# Mutating an antibody Fv against a Rieske domain protein

The target is a Rieske (2Fe-2S) domain protein from Ignavibacterium: MNRKQFLKIFLSSFGLFVIYLWGRLTKNISDYNFRKQSVVLPNDFSNGVTLQKDFIIIKNGDKLKIFSSRCSHLGCRINTVNQNIFTCPCHGSQFDLNGNPIKGPAAKSLTELKFKMDSKQNQIIIFS

The starting antibody Fv is: VH: EVQLVQSGAEVKKPGASVKVSCKASGYTFTDSLIHWVRQAPGQGLEWIGYIVPRYGSTTYRRKFQGRVTMTADTSTSTVYMELSSLRSEDTAVYYCARKNILSSRNALDYWGQGTLVTVSS VL: DVQVTQSPSSLSASVGDRVTITCRSSQSPSESNPFFNFSWYLHKPGKAPQLLIYEASTRASGVPDRFSGSGSGTDFTLTISSLQPEDFATYYCQQQWGSTPTFGQGTKVEIK

Residues are numbered sequentially along each chain, not by an antibody scheme. Heavy-chain CDR-H2 lies against target loop residues P101, I102 and K103 and strand residue Q94, while CDR-H3 reaches target K65, N84, I85, D96, N98 and I102. The light chain meets target K63, N100, E112, F115 and K116.

All structures and binding outcomes here are predictions, with no experimental measurements behind them. Each variant is compared with its parent, the best design so far.

## Heavy-chain V52W

Heavy-chain V52W is predicted to diminish binding sharply. The parent's valine rests against target I102, whereas the variant cannot be placed reliably on the target. Tryptophan is probably too large for this hydrophobic contact, and valine stays.

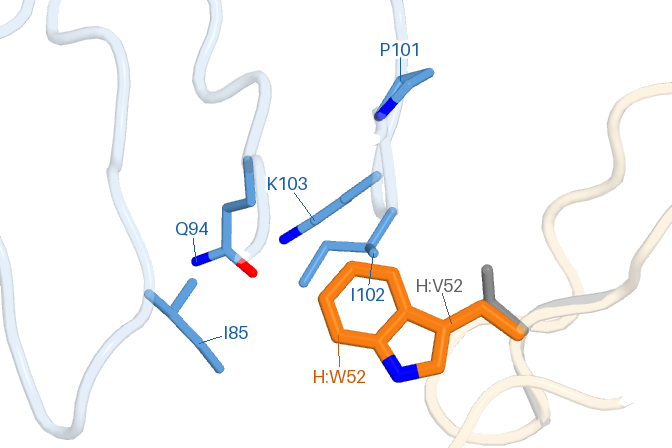
Heavy-chain V52W is overlaid on the parent's pose near target P101 and I102, with the old side chain gray, the new one orange and target residues blue. Dashes in these pictures mark polar contacts in a single prediction; the text goes by what most predictions agree on, which may be fewer bonds.

## Heavy-chain I101H and S104Y

With heavy-chain I101H and S104Y, predicted affinity is far lower. In the parent, the isoleucine touches target D96 and I102, and the serine backbone hydrogen-bonds to target K65. The variant yields no dependable complex and is discarded. A polar ring at a hydrophobic contact or the tyrosine's bulk could be responsible.

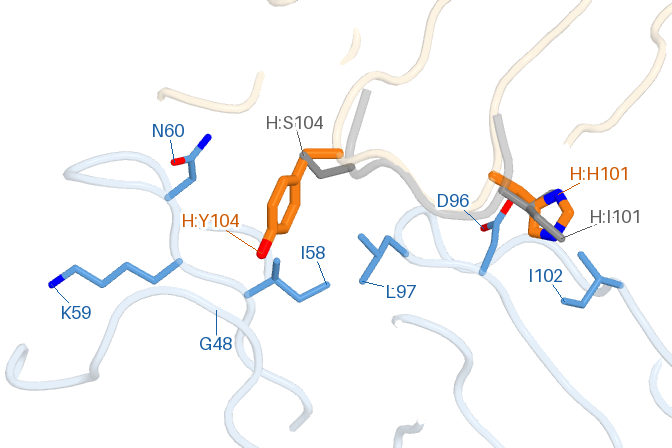
Heavy-chain I101H and S104Y are shown with target residues including I58, N60, D96 and I102.

## Heavy-chain Y55E and R105L

The variant carrying heavy-chain Y55E and R105L ranks far lower. The parent's tyrosine hydrogen-bonds to target Q94 and lies against target I102 and K103, while the arginine backbone bonds to target N98. Losing the aromatic ring may matter, but the variant's binding geometry is uncertain and neither mutation is tested alone. Both are dropped.

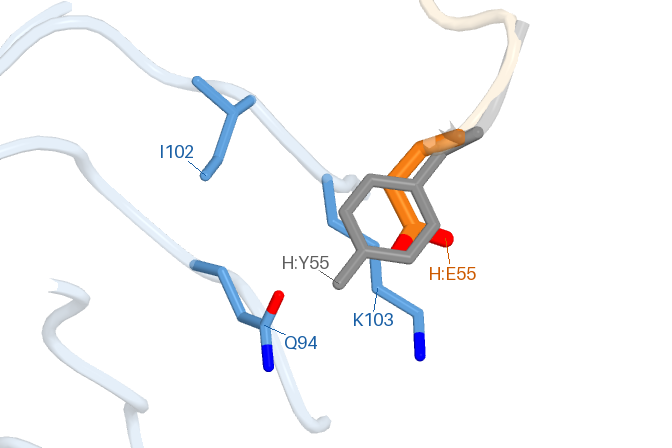
Heavy-chain Y55E is overlaid on the parent's pose beside target Q94, I102 and K103.

## Light-chain N33F and S57Q

Light-chain N33F and S57Q leave predicted affinity about the same. The asparagine in CDR-L1 rests on target F115, which the phenylalanine only grazes, so no substantial aromatic pairing develops. In CDR-L2, serine and glutamine alike just brush target K63. The parent is retained.

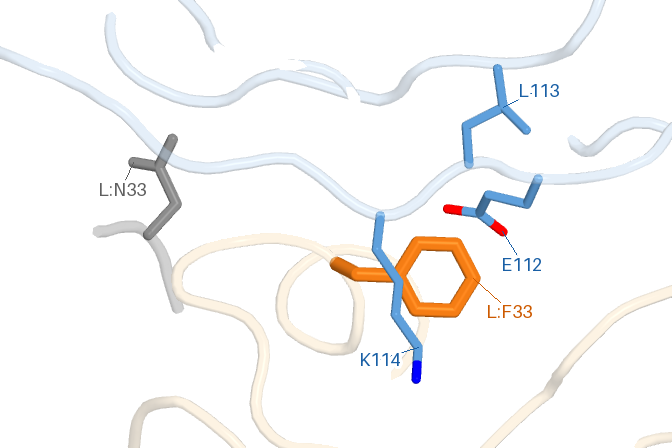
Light-chain N33F is shown near target E112, L113 and K114, with the parent overlaid on the variant's pose.

## Light-chain Q27E and P34S

Together, light-chain Q27E and P34S are predicted to boost binding. Neither new CDR-L1 residue keeps a steady contact, and of the old pair only the glutamine grazes the target, at K114. Elsewhere, light-chain F35 gains packing against target K65, while three contacts disappear: heavy-chain L33 with target N100, heavy-chain R105 with target N98, and light-chain N37 with target E112.

These contacts do not readily explain the gain, although removing a proline may let the loop settle differently. This variant becomes the parent.

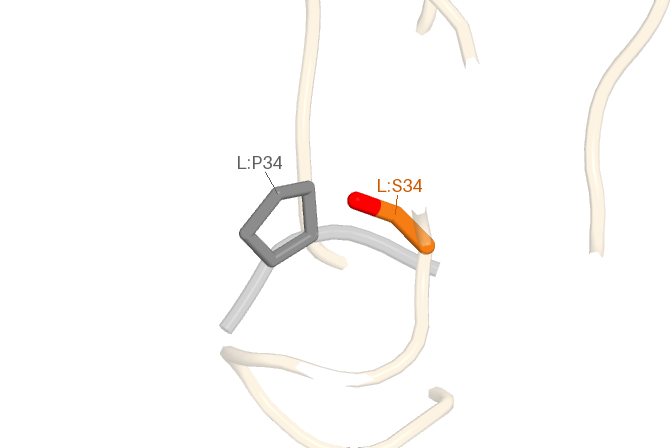
Light-chain P34S is shown with no target residue close enough to draw.

## Heavy-chain I101L and N106G

Predicted affinity is lower with heavy-chain I101L and N106G. Leucine preserves the contact with target I102, but glycine gives up most of the asparagine's packing against target N98. Light-chain packing around target L64 also shifts from light-chain F35 to F36. The missing side chain or a more flexible CDR-H3 could explain the loss, though leucine may contribute. Neither mutation is kept.

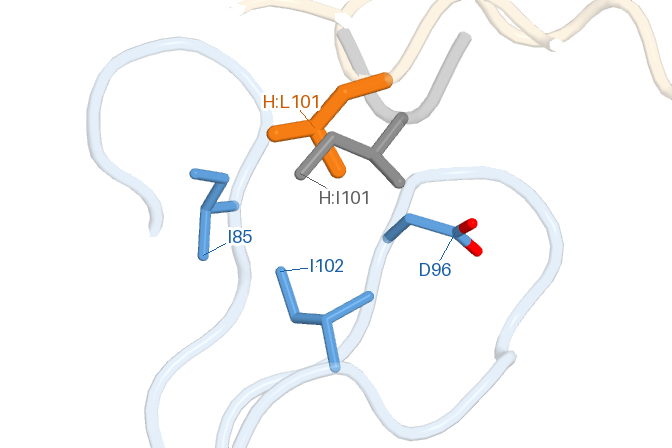
Heavy-chain I101L is shown with target I85, D96 and I102.

## Heavy-chain S57F

The heavy-chain S57F variant ranks higher. Serine hydrogen-bonds to the backbone of target I102, whereas phenylalanine spreads across target P101, I102, K103 and G104. Light-chain N37 also regains its hydrogen bond to target E112. Covering the loop with a broad nonpolar ring appears to outweigh the lost polar bond, and the mutation is carried forward.

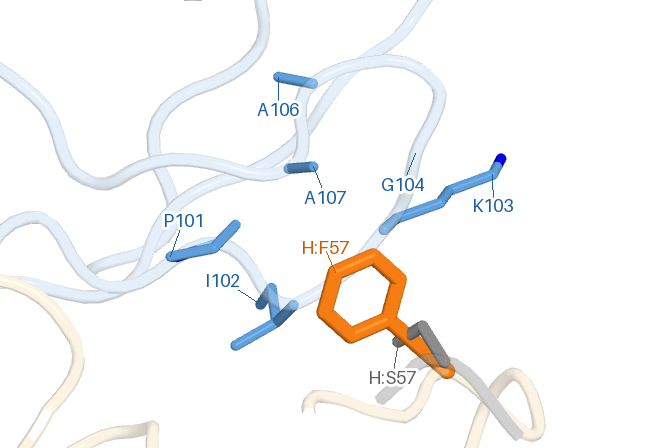
Heavy-chain S57F is shown beside target P101 through G104.

## Heavy-chain F57D

Heavy-chain F57D is predicted to diminish binding. Aspartate still touches target I102 and K103 and hydrogen-bonds to the backbone of target G104, but loses the ring's packing against target P101 and G104. The new bond probably cannot repay both that loss and the cost of stripping water from a carboxylate. Phenylalanine stays.

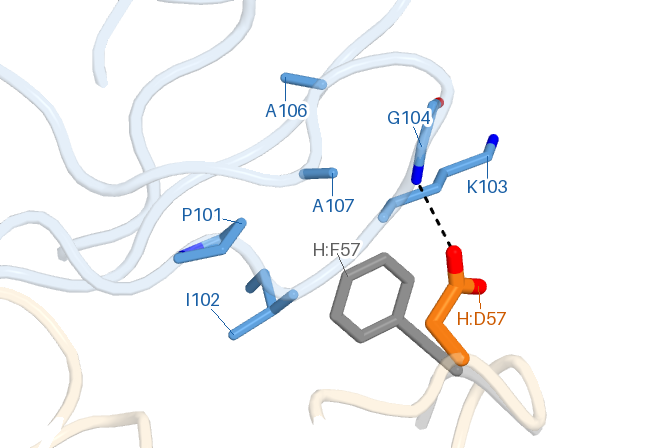
Heavy-chain F57D is shown with target P101 through G104, A106 and A107.

## Heavy-chain V52I and L102R

Combining heavy-chain V52I and L102R gives far lower predicted affinity. In the parent, the valine contacts target I102, while the leucine lies against target I85 and bonds through its backbone to target N84. The variant has no convincing docked arrangement and is rejected. Either a charge beside target I85 or crowding at target I102 is a plausible cause.

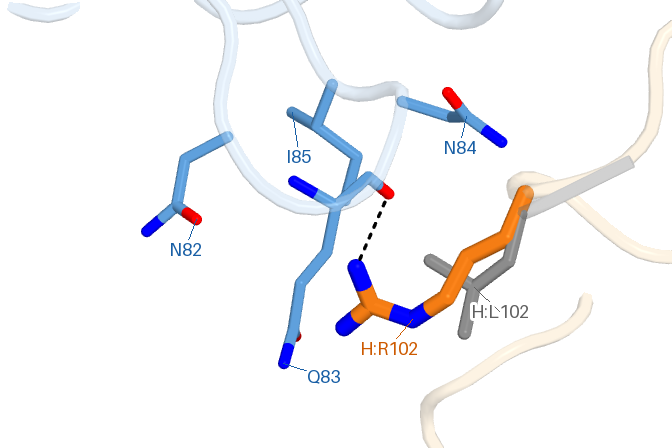
Heavy-chain L102R is shown beside target N82 through I85.

## Light-chain S57D

Light-chain S57D ranks about level with the parent. Serine has no lasting contact here, while aspartate forms a salt bridge with target K63. Light-chain N37, however, loses its bond to target E112. The changes may cancel, or the bridge may be worth little in competition with water. The parent stands.

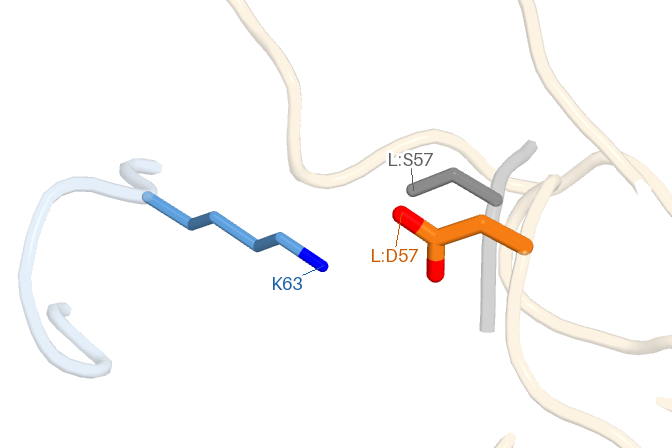
Light-chain S57D is shown with target K63.

## Heavy-chain Y50V

Predicted affinity is much lower after heavy-chain Y50V. Tyrosine hydrogen-bonds to the backbone of target P101, whereas the short, nonpolar valine makes no consistent contact. New packing between light-chain F36 and target K63 does not compensate. The tyrosine's reach and hydroxyl seem to anchor CDR-H2, and it is retained.

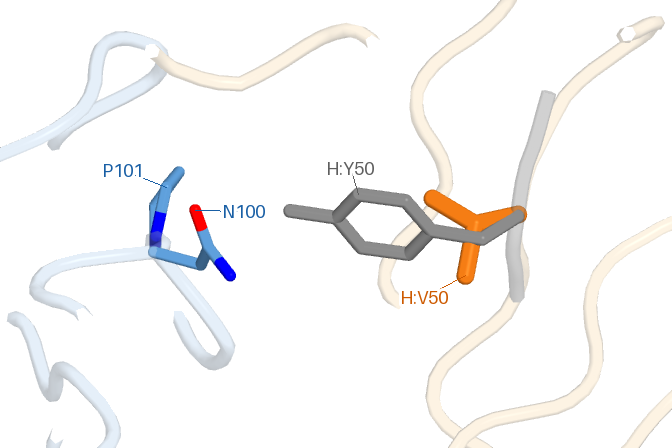
Heavy-chain Y50V is shown near target N100 and P101.

## Heavy-chain I101W

Heavy-chain I101W ranks far lower. Isoleucine touches target I102, and tryptophan reaches target I85 and D96 as well. Its neighbors lose contacts, however: heavy-chain K99 its salt bridge with target D96, heavy-chain L102 its packing against target I85, and heavy-chain S104 its backbone bond to target N98. The large ring apparently displaces more valuable interactions than it adds, so isoleucine stays.

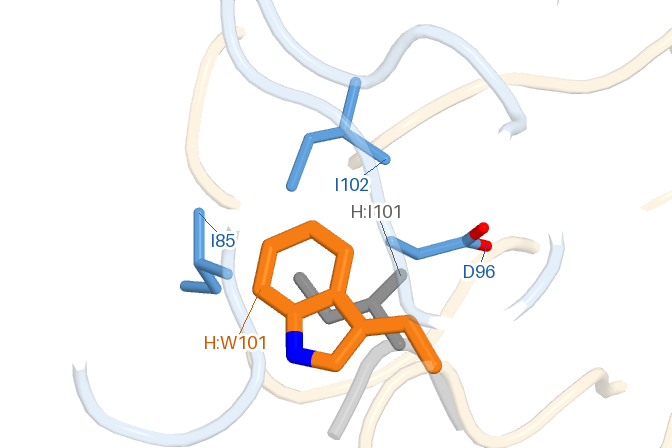
Heavy-chain I101W is shown among target I85, D96 and I102.

## Heavy-chain N106Q and light-chain W97R

Pairing heavy-chain N106Q with light-chain W97R leaves predicted binding essentially unchanged. Glutamine extends the asparagine's packing from target N98 to L97, while arginine loses the tryptophan's contact with target E112. Among other shifts, light-chain F35 meets target I58, and heavy-chain S104 and light-chain N37 lose hydrogen bonds. Gains and losses may balance, and neither mutation is adopted.

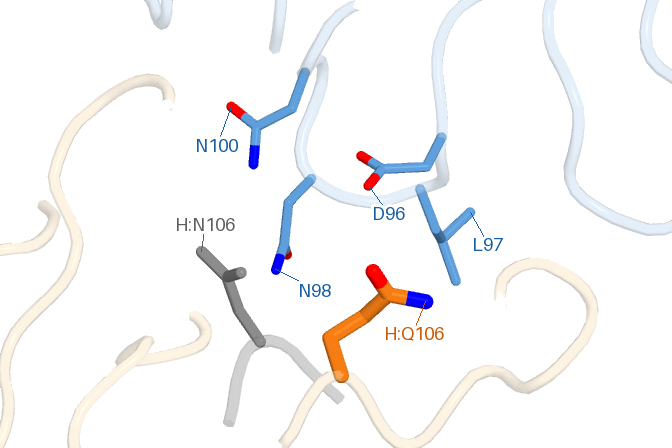
Heavy-chain N106Q is shown with target D96, L97, N98 and N100.

## Heavy-chain Y55R and light-chain S34N

Heavy-chain Y55R with light-chain S34N is predicted to diminish binding. Arginine still lies against target K103, but brings positive charges together and lacks the tyrosine's bond to target Q94. The asparagine adds a hydrogen bond to target E112, where serine has no steady contact. Repulsion and the lost bond may outweigh that addition, though the mutations are not separated. The parent is kept.

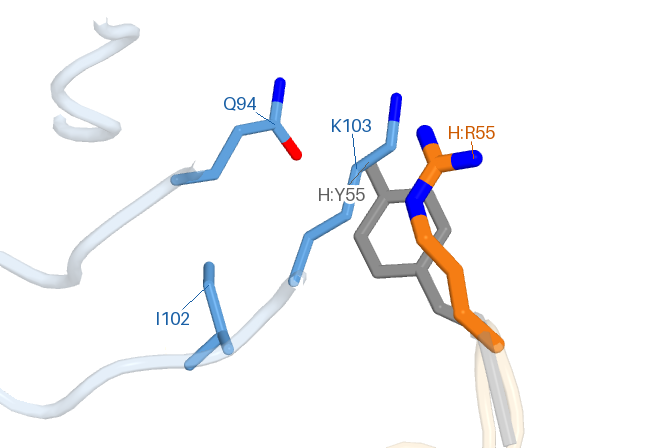
Heavy-chain Y55R is shown beside target Q94, I102 and K103.

## Heavy-chain S103G and light-chain S28N

The variant with heavy-chain S103G and light-chain S28N ranks lower and is set aside. Before and after mutation, the heavy-chain position only skims target L97 and N98, and the light-chain position target K114. Light-chain F36 gains packing against target K63. The contacts do not explain the decline, although glycine may loosen CDR-H3.

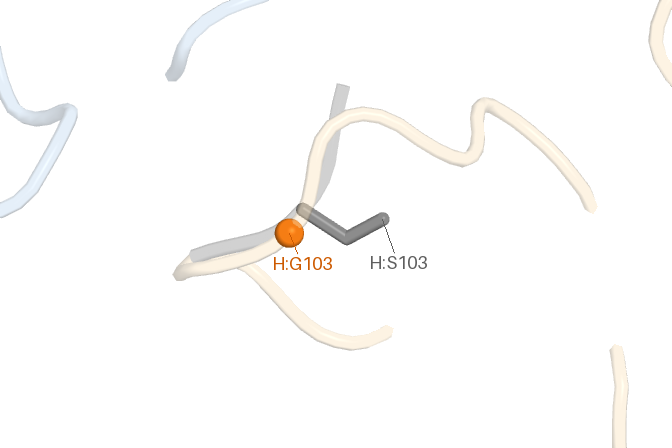
Heavy-chain S103G is shown with no target residue near enough to include.

## Heavy-chain L33A and K99R

With heavy-chain L33A and K99R, predicted affinity is higher. The leucine in CDR-H1 only grazes target I102, and alanine has no steady contact. Arginine preserves the lysine's salt bridge to target D96 and adds packing against target N100, to which heavy-chain N106 now hydrogen-bonds. Alanine may make room for the broader guanidinium group, but neither mutation can be credited alone. Both are kept.

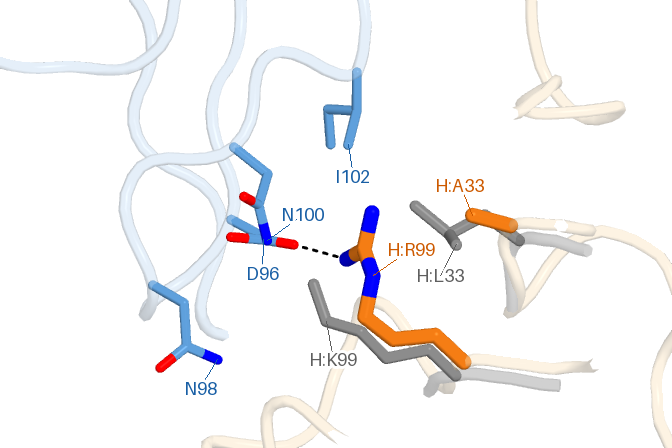
Heavy-chain K99R and L33A are shown with target D96, N98, N100 and I102.

## The design with heavy-chain L33A, S57F and K99R and light-chain Q27E and P34S

The best design overall ranks far higher than the start, and its interface is predicted with confidence.

Its sequence is: VH: EVQLVQSGAEVKKPGASVKVSCKASGYTFTDSAIHWVRQAPGQGLEWIGYIVPRYGFTTYRRKFQGRVTMTADTSTSTVYMELSSLRSEDTAVYYCARRNILSSRNALDYWGQGTLVTVSS VL: DVQVTQSPSSLSASVGDRVTITCRSSESPSESNSFFNFSWYLHKPGKAPQLLIYEASTRASGVPDRFSGSGSGTDFTLTISSLQPEDFATYYCQQQWGSTPTFGQGTKVEIK

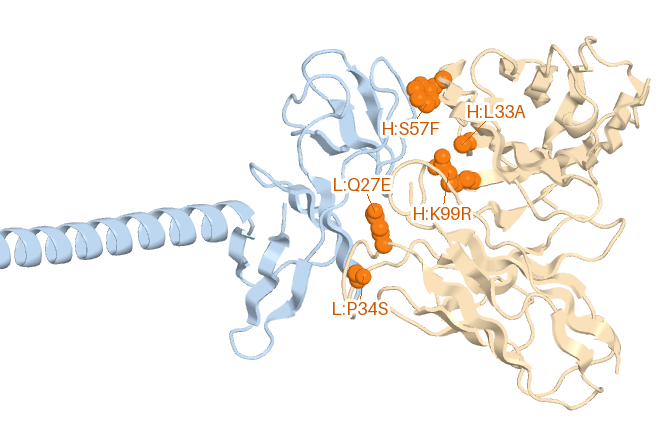
The final complex is shown with the target pale blue, the binder pale orange and side chains that differ from the start as orange spheres.

## What this target wants from a binder

The predictions favor aromatic coverage of the target loop from P101 to G104. Heavy-chain Y50 bonds to its backbone, heavy-chain F57 lies across it, and heavy-chain Y55 spans target K103 and Q94. Beside target I102, they favor compact branched side chains, heavy-chain V52 and I101, and strongly disfavor tryptophan at either position.

In CDR-H3, the favored arrangement sets heavy-chain L102 against target I85 and a positive charge opposite target D96, with heavy-chain R99 ranking best in company with heavy-chain A33. Hydrogen bonds surround this core, from the heavy-chain S104 backbone to target N98 and from heavy-chain N106 and light-chain Q96 to target N100. Light-chain E27 and S34 are favored as a pair, apparently indirectly, while an added salt bridge to target K63 brings no predicted benefit.

The predictions argue against valine at heavy-chain position 50 and aspartate at 57. On the weaker evidence of paired mutations, they also discourage charges at heavy-chain positions 55 and 102 and glycines at 103 and 106. An added contact seems to help little when it comes at the expense of those already holding the target loop.